Student: The target is the DC-UbP/UBTD2 N-terminal domain-containing protein from Viridiplantae.

Target sequence: MGCAGSTPAKGDGNVKKIRKPKPWKHPQPITKSQLVQMREEFWDTAPHYGGRKEIWDALRAASEADLTLAQAIVDSAGVIVQNADLTICYDERGAKYELPKYVLSEPTNIIRDS

Starting antibody Fv, numbered sequentially along each chain: VH: QVQLVQSGAEVKKPGSSVKVSCKASGGNFIIQAASWVRQAPGQGLEWMGWIYPVLGKTNYAQKFQGRVIITADESSNTAYMELNSLKSEDTAVYYCAKRPPRRRRRKDGPSGIVLSIWGQGTMVTVSS VL: DIVLTQTPLSLPVSLGDQASISCRSSQSLLDSFGNTELHWYLQKPGQSPKLLIYKVSNRFSGVPDRFSGSGSGTDFTLKISRVEAEDLGVYFCSQTVDTATTTFGAGTKLELK

In silico complex, binder last:
Amino acid sequence: MGCAGSTPAKGDGNVKKIRKPKPWKHPQPITKSQLVQMREEFWDTAPHYGGRKEIWDALRAASEADLTLAQAIVDSAGVIVQNADLTICYDERGAKYELPKYVLSEPTNIIRDS
Amino acid sequence: QVQLVQSGAEVKKPGSSVKVSCKASGGNFIIQAASWVRQAPGQGLEWMGWIYPVLGKTNYAQKFQGRVIITADESSNTAYMELNSLKSEDTAVYYCAKRPPRRRRRKDGPSGIVLSIWGQGTMVTVSS
Amino acid sequence: DIVLTQTPLSLPVSLGDQASISCRSSQSLLDSFGNTELHWYLQKPGQSPKLLIYKVSNRFSGVPDRFSGSGSGTDFTLKISRVEAEDLGVYFCSQTVDTATTTFGAGTKLELK
């Protein structure tokens, strides 16, 4: 059963192009090293709470790639993009993949390490 | 190092509710996935449920379904466990626990659901 | 539900003895990631549980090498090659195969004769 939440047109509308998240602030300022640790903890944890390993791997690769490569990865993996910034995606079976903004971009209030 | 610090001991009457807090501190962790485990005096460990706030998911052991509510406040890095309709058999130490911190040198380290960090425990006594 | 059965429930020892604790599962603990999700915890009197062994045989950080885990299928063993005073307490096996639930064995109390 395909993803019921996907609304991209079947020959009706535009293929959804991904983009970077808009600038955002984390609820509390964090350093780059803290951001890296938060990202690693997310990717080590989230696949255990639902979804398919293959899709999680593709999303991680896309999150680390430049936009052109990320688009190619998402397309080839069969990821159904609901939010262009990749914060909400589905697979063809309808499983939902939510990505927090901190795995997709740096917050504007990141603390610069000295 | 990440520490889980729980709220203090409570004495409750049967029929009432208790809400135990668990704040993550040390380092720059937030509570992303947390479990609650209890231990009645002289007894073993009993898993109650988990919360994964990043994905908005909870799961409760069948025994506690309908009586337990696990929540999290990401801004304060705190998880909560509320147990309703308390009975004397709910007298126990209540622990929060979370998965191990990421280790740089371990490629195949503990799974994201193995509980390596435990709070100090909160004694809840339910007496008539 | 996955049931974990520990034997013995009480294990009296002298310091320096070898100790062996069994945990048997009602079904396979192999998950979809290829891991056997059987873990061991020690709870000393008045303390929170501490992780000793994860995924059958891997010692957690800071755990002495006198602790070893083994097993396959549904049968698992924790061994202590030479028991020291700080090893006394209750040992629990635990499984996390199904991320929807977690199960603990009933515990094995390691105590002095």
């Amino acid at each position: 059963m395909g993803c019921a939440g996907s609304t991209p047109a079947k020959g009706d509308g535009n293929v959804k192009k991904i983009r970077k998240p808009k600038p955002w602030k984390h609820p509390q300022p964090i350093t780059k090293s803290q951001l890296v640790q938060m990202r690693e903890e997310f990717w080590d944890t989230a696949p255990h709470y639902g979804g398919r390993k293959e899709i999680w791997d593709a999303l991680r690769a896309a999150s680390e790639a430049d936009l052109t490569l990320a688009q190619a990865i998402v397309d080839s993996a069969g990821v159904i993009v609901q939010n262009a910034d990749l914060t909400i995606c589905y697979d063809e079976r309808g499983a939902k993949y939510e990505l927090p903004k901190y795995v997709l971009s740096e917050p504007t209030n990141i603390i610069r390490d000295s | 190092q990440v520490q889980l610090v729980q709220s203090g001991a409570e004495v409750k009457k049967p029929g009432s509710s208790v809400k135990v807090s668990c704040k993550a501190s040390g380092g720059n962790f937030i509570i992303q996935a947390a479990s609650w485990v209890r231990q009645a005096p002289g007894q073993g460990l009993e898993w109650m449920g988990w919360i994964y706030p990043v994905l908005g998911k909870t799961n409760y052991a069948q025994k506690f379904q309908g009586r337990v509510i696990i929540t999290a406040d990401e801004s304060s890095n705190t998880a909560y466990m509320e147990l309703n309709s308390l009975k004397s058999e709910d007298t126990a130490v209540y622990y929060c626990a979370k998965r191990p911190p990421r280790r740089r040198r371990r490629k195949d380290g503990p799974s994201g659901i193995v509980l390596s960090i435990w709070g100090q425990g909160t004694m809840v006594t339910v007496s008539s | 539900d996955i049931v974990l059965t520990q034997t013995p429930l009480s294990l009296p020892v002298s310091l320096g003895d070898q100790a062996s604790i069994s945990c048997r599962s009602s079904q396979s603990l192999l998950d979809s990631f290829g891991n056997t999700e059987l873990h061991w915890y020690l709870q000393k009197p008045g303390q929170s549980p501490k992780l000793l062994i994860y995924k059958v045989s891997n010692r957690f950080s800071g755990v002495p090498d006198r602790f070893s885990g083994s097993g396959s299928g549904t049968d698992f063993t924790l061994k202590i090659s030479r028991v020291e005073a700080e090893d006394l307490g209750v040992y629990f096996c635990s499984q996390t195969v199904d991320t929807a639930t977690t199960t603990f064995g009933a515990g094995t109390k390691l105590e002095l004769k």

Tutor: Every structure and binding verdict here comes from computation, not from experiment.

Student: What happens with heavy-chain Ser111Leu and light-chain Phe33Thr?

Tutor: The variant is predicted to bind worse. In the parent sequence, Phe33 of CDR-L1 rests against target Pro47, His48 and Lys53, while Ser111 of CDR-H3 only grazes His48. Threonine may be too small to replace the ring, but the variant cannot be placed reliably on the target.

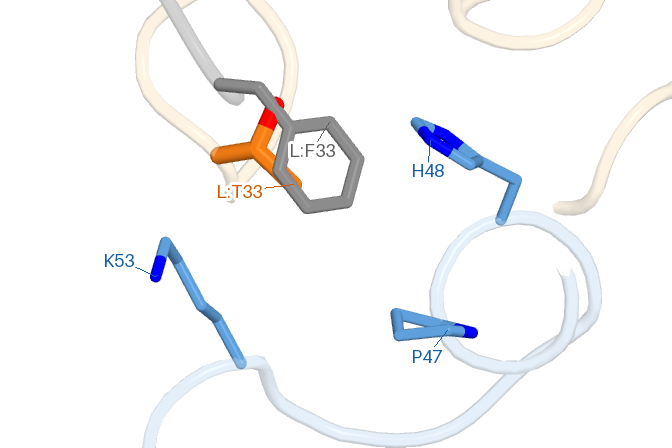
Light-chain Phe33Thr, with the old side chain gray, the new one orange, and target Pro47, His48 and Lys53 blue. Only one of the repeated predictions is pictured each time, with dashes for its possible hydrogen bonds; the description keeps to bonds found in a majority of the models.

Student: And heavy-chain Ala33Met with Lys98Asn?

Tutor: That pair is predicted to impair binding. Ala33 of CDR-H1 brushes target Thr45 and Tyr49, and Lys98 of CDR-H3 just reaches target Glu41. Methionine might crowd a tight space, though there is no dependable structure to show it.

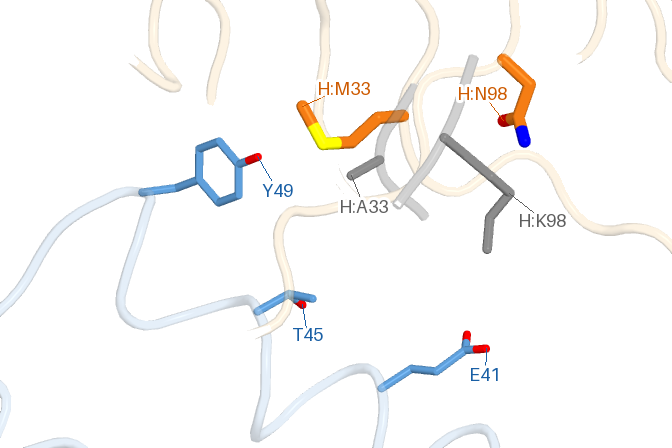
Heavy-chain Ala33Met and Lys98Asn with target Glu41, Thr45 and Tyr49.

Student: What about heavy-chain Tyr52His with light-chain Phe33Arg?

Tutor: It comes out behind in the prediction. Tyr52 of CDR-H2 lies against target Thr45, Ala46 and Tyr49, and Phe33 covers the neighboring target Pro47 and His48. The new contacts are uncertain, but a smaller ring and a flexible, charged side chain plausibly cover this stretch less well.

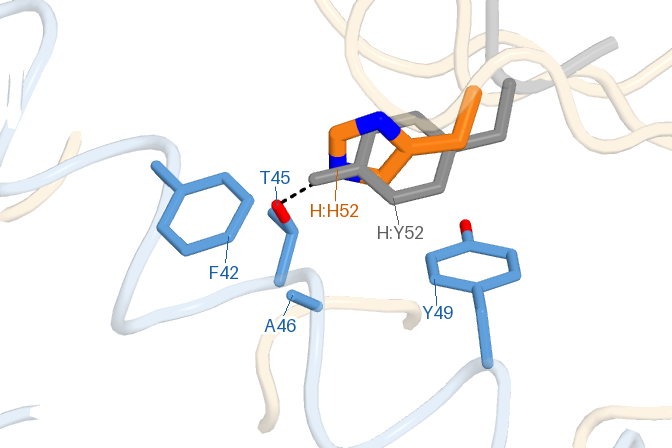
Heavy-chain Tyr52His with target Phe42, Thr45, Ala46 and Tyr49.

Student: How do heavy-chain Leu55Pro and Lys98Phe fare?

Tutor: They are predicted to be deleterious, so the starting design remains the parent sequence. Leu55 of CDR-H2 leans on target Glu98, and Lys98 sits at the edge of target Glu41. Proline could distort the loop, and phenylalanine removes a charge near an acid, but the variant's placement is too doubtful to tell.

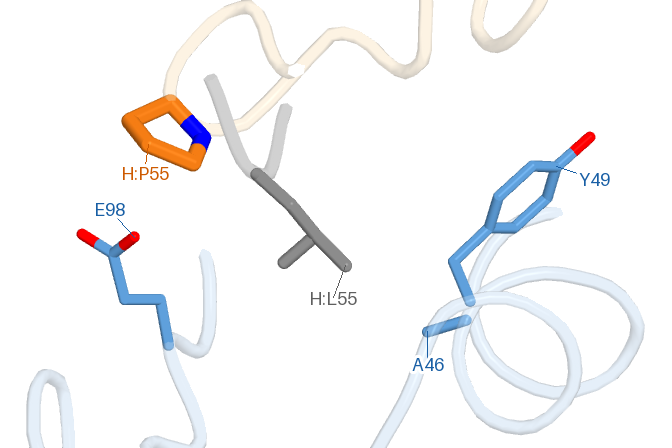
Heavy-chain Leu55Pro, overlaid on the parent sequence's pose, with target Ala46, Tyr49 and Glu98.

Student: What comes of heavy-chain Ala33Pro with light-chain Asp98Glu?

Tutor: This variant is predicted to bind better and becomes the parent sequence. Pro33 nestles against target Thr45 and Tyr49, which alanine hardly reached. Elsewhere, heavy-chain Ile31 meets target Tyr102, while target Glu41 gains a hydrogen bond from heavy-chain Gln32 and contact with heavy-chain Arg102. Light-chain position 98, in CDR-L3, has no lasting contact either way, so the compact proline ring is the likelier contributor, although its effect is not isolated.

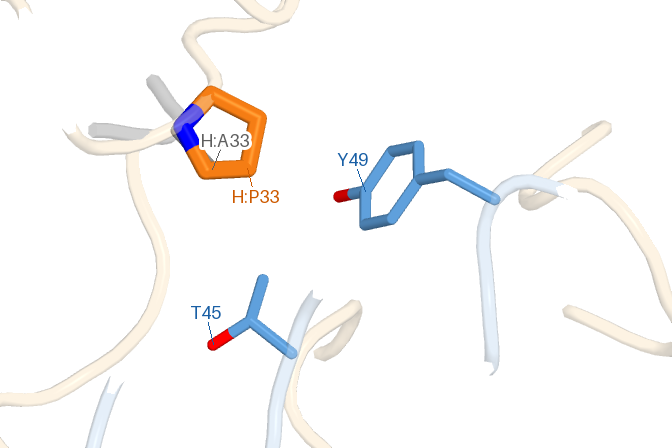
Heavy-chain Ala33Pro with target Thr45 and Tyr49.

Student: And heavy-chain Gly112Pro and Ile113Lys, with light-chain Thr101Pro?

Tutor: Together they are predicted to boost binding, and all three carry forward. In CDR-H3, Pro112 settles onto target Thr45 and His48, which glycine only skimmed. Ile113 lay against target His48 and Tyr49; lysine keeps the Tyr49 contact and hydrogen-bonds to the His48 backbone. Proline may steady the loop, while lysine offers both a nonpolar stem and a polar tip.

In the light chain, position 101 stays off the target, Glu98 now touches target His48, and Ala100 loses its backbone hydrogen bond to His48 and its contact with target Tyr49.

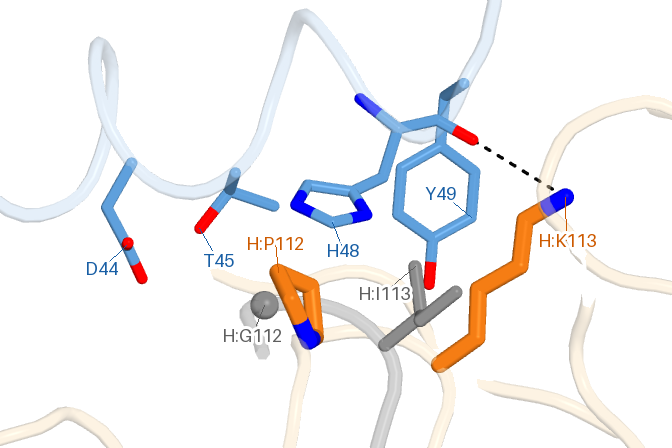
Heavy-chain Gly112Pro and Ile113Lys with target Asp44, Thr45, His48 and Tyr49.

Student: What about heavy-chain Arg103Ser with Pro112Gly?

Tutor: The pair is predicted to diminish binding sharply. Serine gives up a faint contact with target Gln37. Glycine trades proline's fit against target Thr45 and His48 for a backbone hydrogen bond with target Asp44. Heavy-chain Lys113 also loses its bond to His48. New contacts, including a hydrogen bond from heavy-chain Tyr52 to the target Ala46 backbone, apparently cannot compensate.

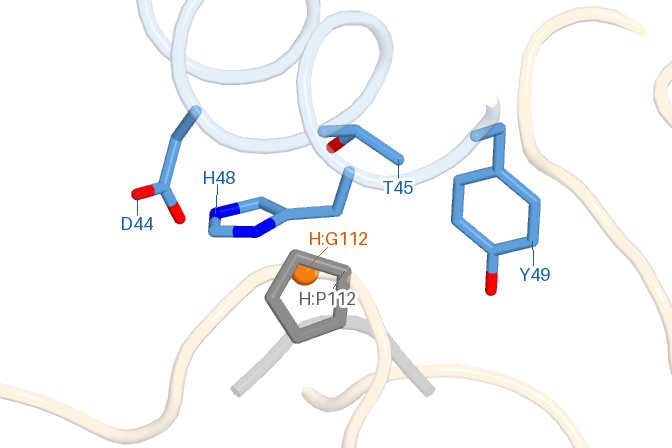
Heavy-chain Pro112Gly with target Asp44, Thr45, His48 and Tyr49.

Student: How about heavy-chain Pro33Leu and Arg105Leu?

Tutor: They come out far behind in the prediction. Leu33 keeps target Tyr49 but loses Thr45, and the bond from heavy-chain Lys113 to target His48 disappears. Replacing Arg105 in CDR-H3 removes a salt bridge to target Glu40, though also a close approach to the like-charged target Arg60. Either substitution could be responsible.

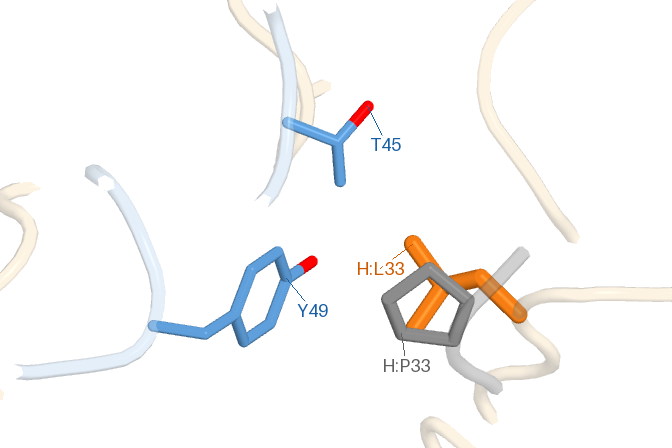
Heavy-chain Pro33Leu with target Thr45 and Tyr49.

Student: What do heavy-chain Tyr52Met and Lys113Trp do?

Tutor: This variant is predicted to bind far worse. Both original residues touch target Tyr49, and lysine also bonds to the target His48 backbone. Removing one ring and adding a bulkier one may spoil that fit, but no trustworthy arrangement of the complex emerges.

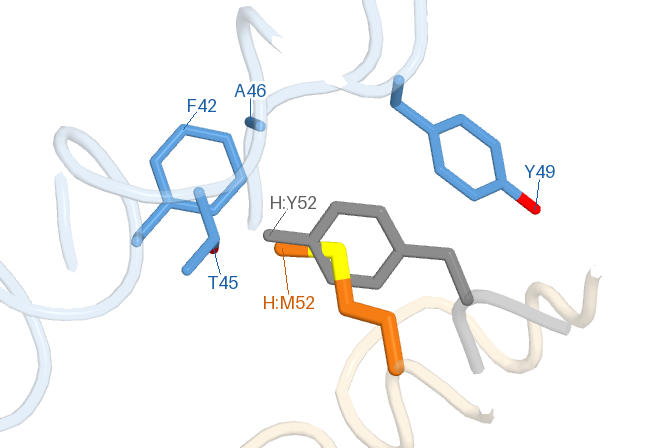
Heavy-chain Tyr52Met with target Phe42, Thr45, Ala46 and Tyr49.

Student: And heavy-chain Ile31Val with Lys113Leu?

Tutor: These are predicted to impair binding. Position 31 in CDR-H1 merely swaps a glancing contact with target Met38 for one with Tyr102. Leu113 still lies against target Tyr49, but its side chain cannot hydrogen-bond to His48, which may be the cost.

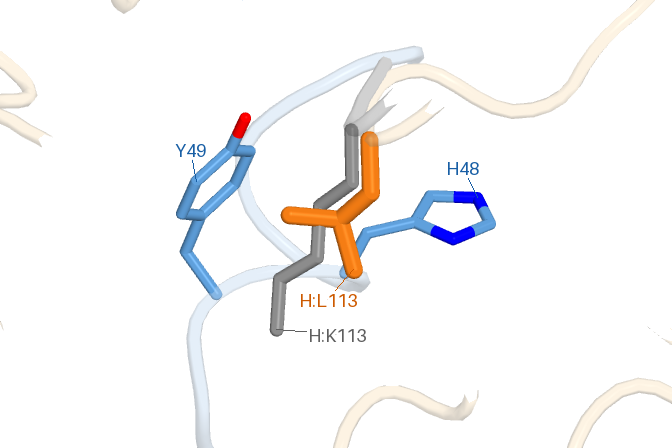
Heavy-chain Lys113Leu with target His48 and Tyr49.

Student: What of heavy-chain Pro100Arg and Ser111Asn?

Tutor: The combination is predicted to be deleterious. Asn111 sits more fully against target His48 than serine did, and position 100 in CDR-H3 has no persistent contact before or after. The contacts do not explain this result.

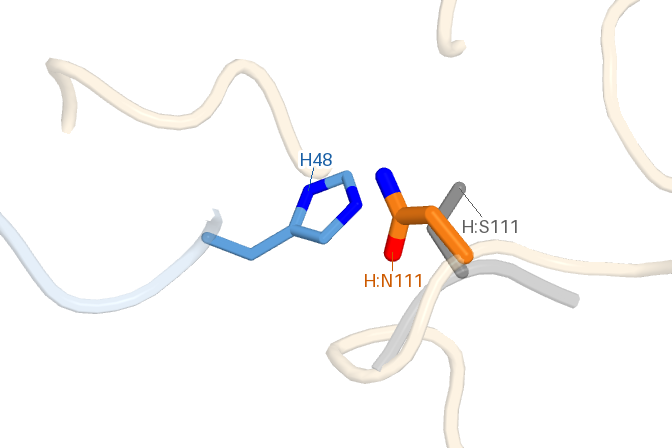
Heavy-chain Ser111Asn with target His48.

Student: How do heavy-chain Leu55Ser and Lys113Arg fare?

Tutor: They are predicted to diminish binding. In the parent sequence, Leu55 covers target Phe42 and Glu98, whereas serine scarcely reaches Glu98. Arg113 lies along target His48 and Tyr49 without lysine's hydrogen bond. These losses seem to outweigh new contacts from heavy-chain Phe29, Ile30 and Pro112 to target Gln34, Met38 and Asp44, respectively.

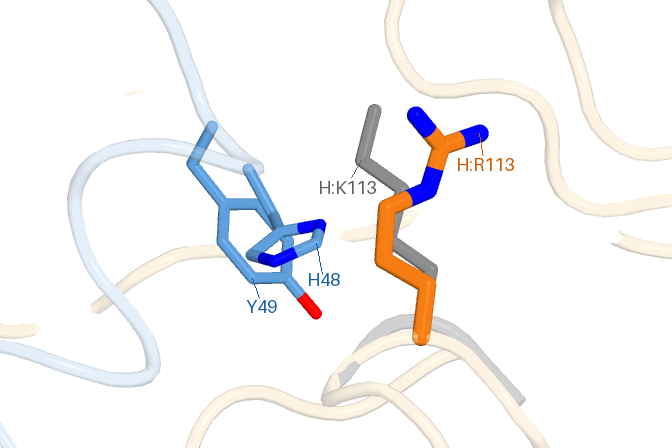
Heavy-chain Lys113Arg with target His48 and Tyr49.

Student: What about heavy-chain Leu55Arg with light-chain Asp31Asn and Glu98His?

Tutor: The set is predicted to be neutral, so the parent sequence stays. Arg55 leaves target Phe42 and Glu98 for Ala46 and Trp56, and hydrogen-bonds to the target backbone at Ala46, Tyr49, Gly50 and Lys96. Meanwhile both light-chain positions lose touch with target His48, and heavy-chain Lys113 loses its bond there. Gains and losses may cancel.

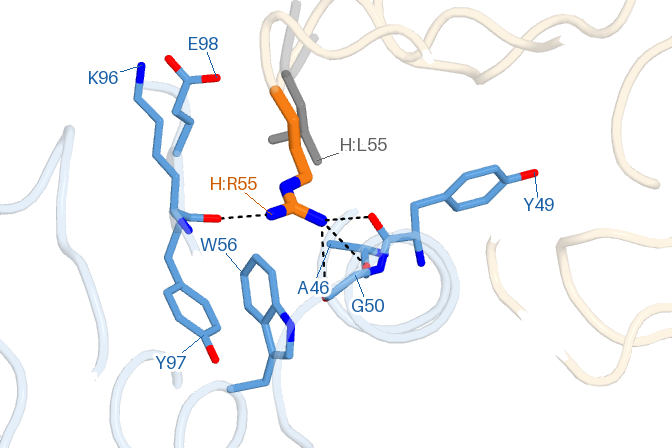
Heavy-chain Leu55Arg with target Ala46, Tyr49, Gly50, Trp56 and Lys96.

Student: And heavy-chain Asn28Phe with Pro100Glu?

Tutor: That variant comes out ahead in the prediction and becomes the parent sequence. Asn28 of CDR-H1 had no stable contact, but phenylalanine reaches Gln34 and Met38 on a target helix, plausibly burying nonpolar surface. Position 100 remains off the target, although glutamate could act indirectly.

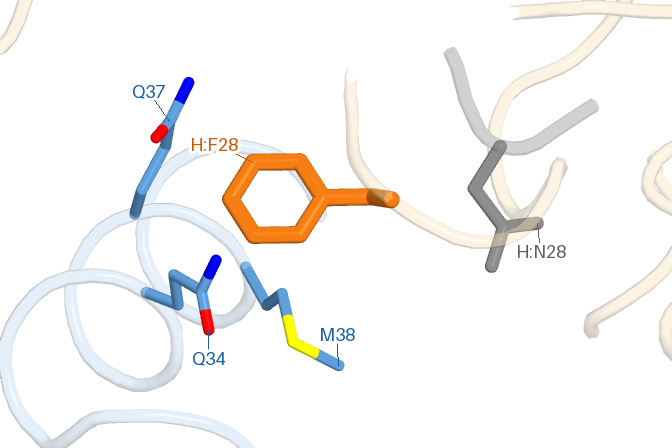
Heavy-chain Asn28Phe with target Gln34, Gln37 and Met38.

Student: What happens with heavy-chain Ile31Thr and Leu55Tyr?

Tutor: They are predicted to impair binding severely. Threonine gives up isoleucine's contact with target Met38 and only grazes Tyr102. Tyr55 keeps target Glu98 and adds Ala46, Trp56 and Tyr97, but leaves Phe42. Heavy-chain Lys57 loses its hydrogen bond to the target Tyr49 backbone, and heavy-chain Arg99 its salt bridge to target Glu41. The rigid ring may displace its neighbors.

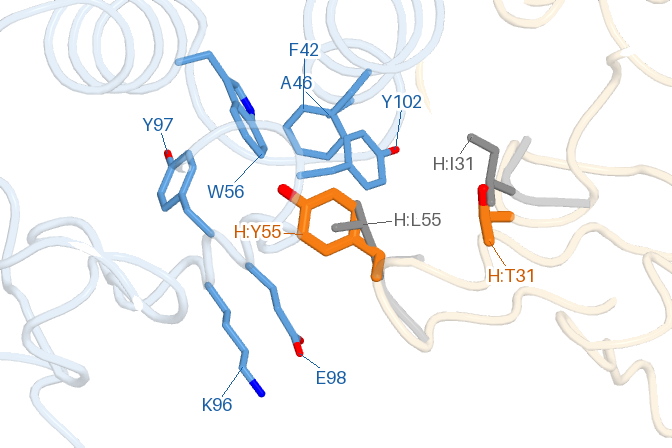
Heavy-chain Leu55Tyr and Ile31Thr with target Phe42, Ala46, Trp56, Tyr97, Glu98 and Tyr102.

Student: How about heavy-chain Leu55Ile with light-chain Thr99Asn?

Tutor: These are predicted to improve binding, and both are kept. Isoleucine touches target Phe42 and Glu98 as leucine did, and position 99 in CDR-L3 makes no regular contact either way. Heavy-chain Phe29 gains target Gln34 and Gln37, and heavy-chain Ile30 gains target Glu41. However, heavy-chain Phe28 leaves target Gln34 and Met38, and heavy-chain Lys57 loses its bond to target Tyr49. The loops may settle differently, but contacts at the substituted positions do not explain the gain.

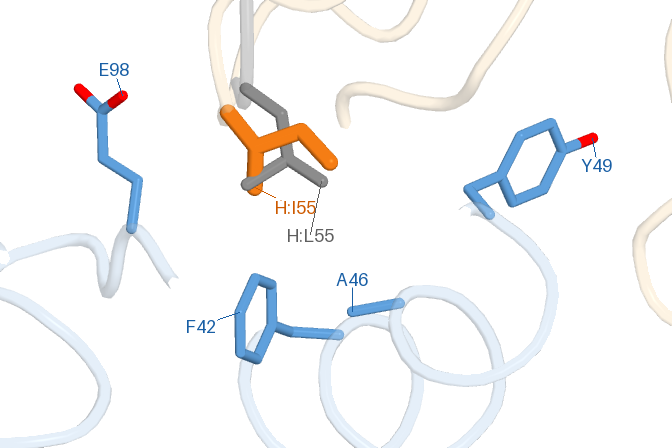
Heavy-chain Leu55Ile with target Phe42, Ala46, Tyr49 and Glu98.

Student: Which design is best overall?

Tutor: That last variant, which is predicted to bind far better than the start and has a confidently modelled interface. It carries heavy-chain Asn28Phe, Ala33Pro, Leu55Ile, Pro100Glu, Gly112Pro and Ile113Lys, with light-chain Asp98Glu, Thr99Asn and Thr101Pro.

Its sequence: VH: QVQLVQSGAEVKKPGSSVKVSCKASGGFFIIQPASWVRQAPGQGLEWMGWIYPVIGKTNYAQKFQGRVIITADESSNTAYMELNSLKSEDTAVYYCAKREPRRRRRKDGPSPKVLSIWGQGTMVTVSS VL: DIVLTQTPLSLPVSLGDQASISCRSSQSLLDSFGNTELHWYLQKPGQSPKLLIYKVSNRFSGVPDRFSGSGSGTDFTLKISRVEAEDLGVYFCSQTVENAPTTFGAGTKLELK

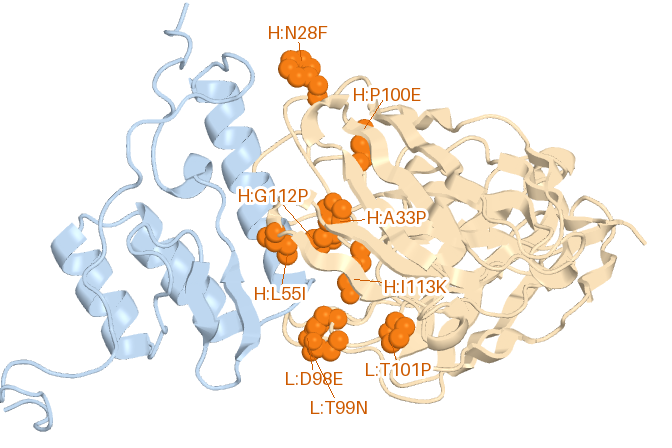
The whole final complex, with the target pale blue, the binder pale orange and side chains that differ from the start as orange spheres.

Student: So what does this target want from a binder?

Tutor: The predictions favor close coverage of target Thr45 through Tyr49, using aromatic rings at heavy-chain 50 and 52 and light-chain 33, and compact prolines at heavy-chain 33 and 112. At heavy-chain 113 they favor lysine, which lies on target Tyr49 and bonds to the His48 backbone.

The acidic target Glu41 and Asp44 are met by heavy-chain Arg99, Arg102 and Gln32. Branched nonpolar side chains at heavy-chain 54 and 55 suit target Phe42, and hydrophobic residues at heavy-chain 28 to 30 extend the interface toward target Gln28, Gln34, Gln37 and Met38.

Because the substitutions come in groups, each preference is an inference. With that caution, the predictions argue against replacing heavy-chain Tyr52 or light-chain Phe33. In the heavy chain they also disfavor longer side chains at 33, proline, serine or tyrosine at 55, glycine at 112, and leucine, arginine or tryptophan at 113.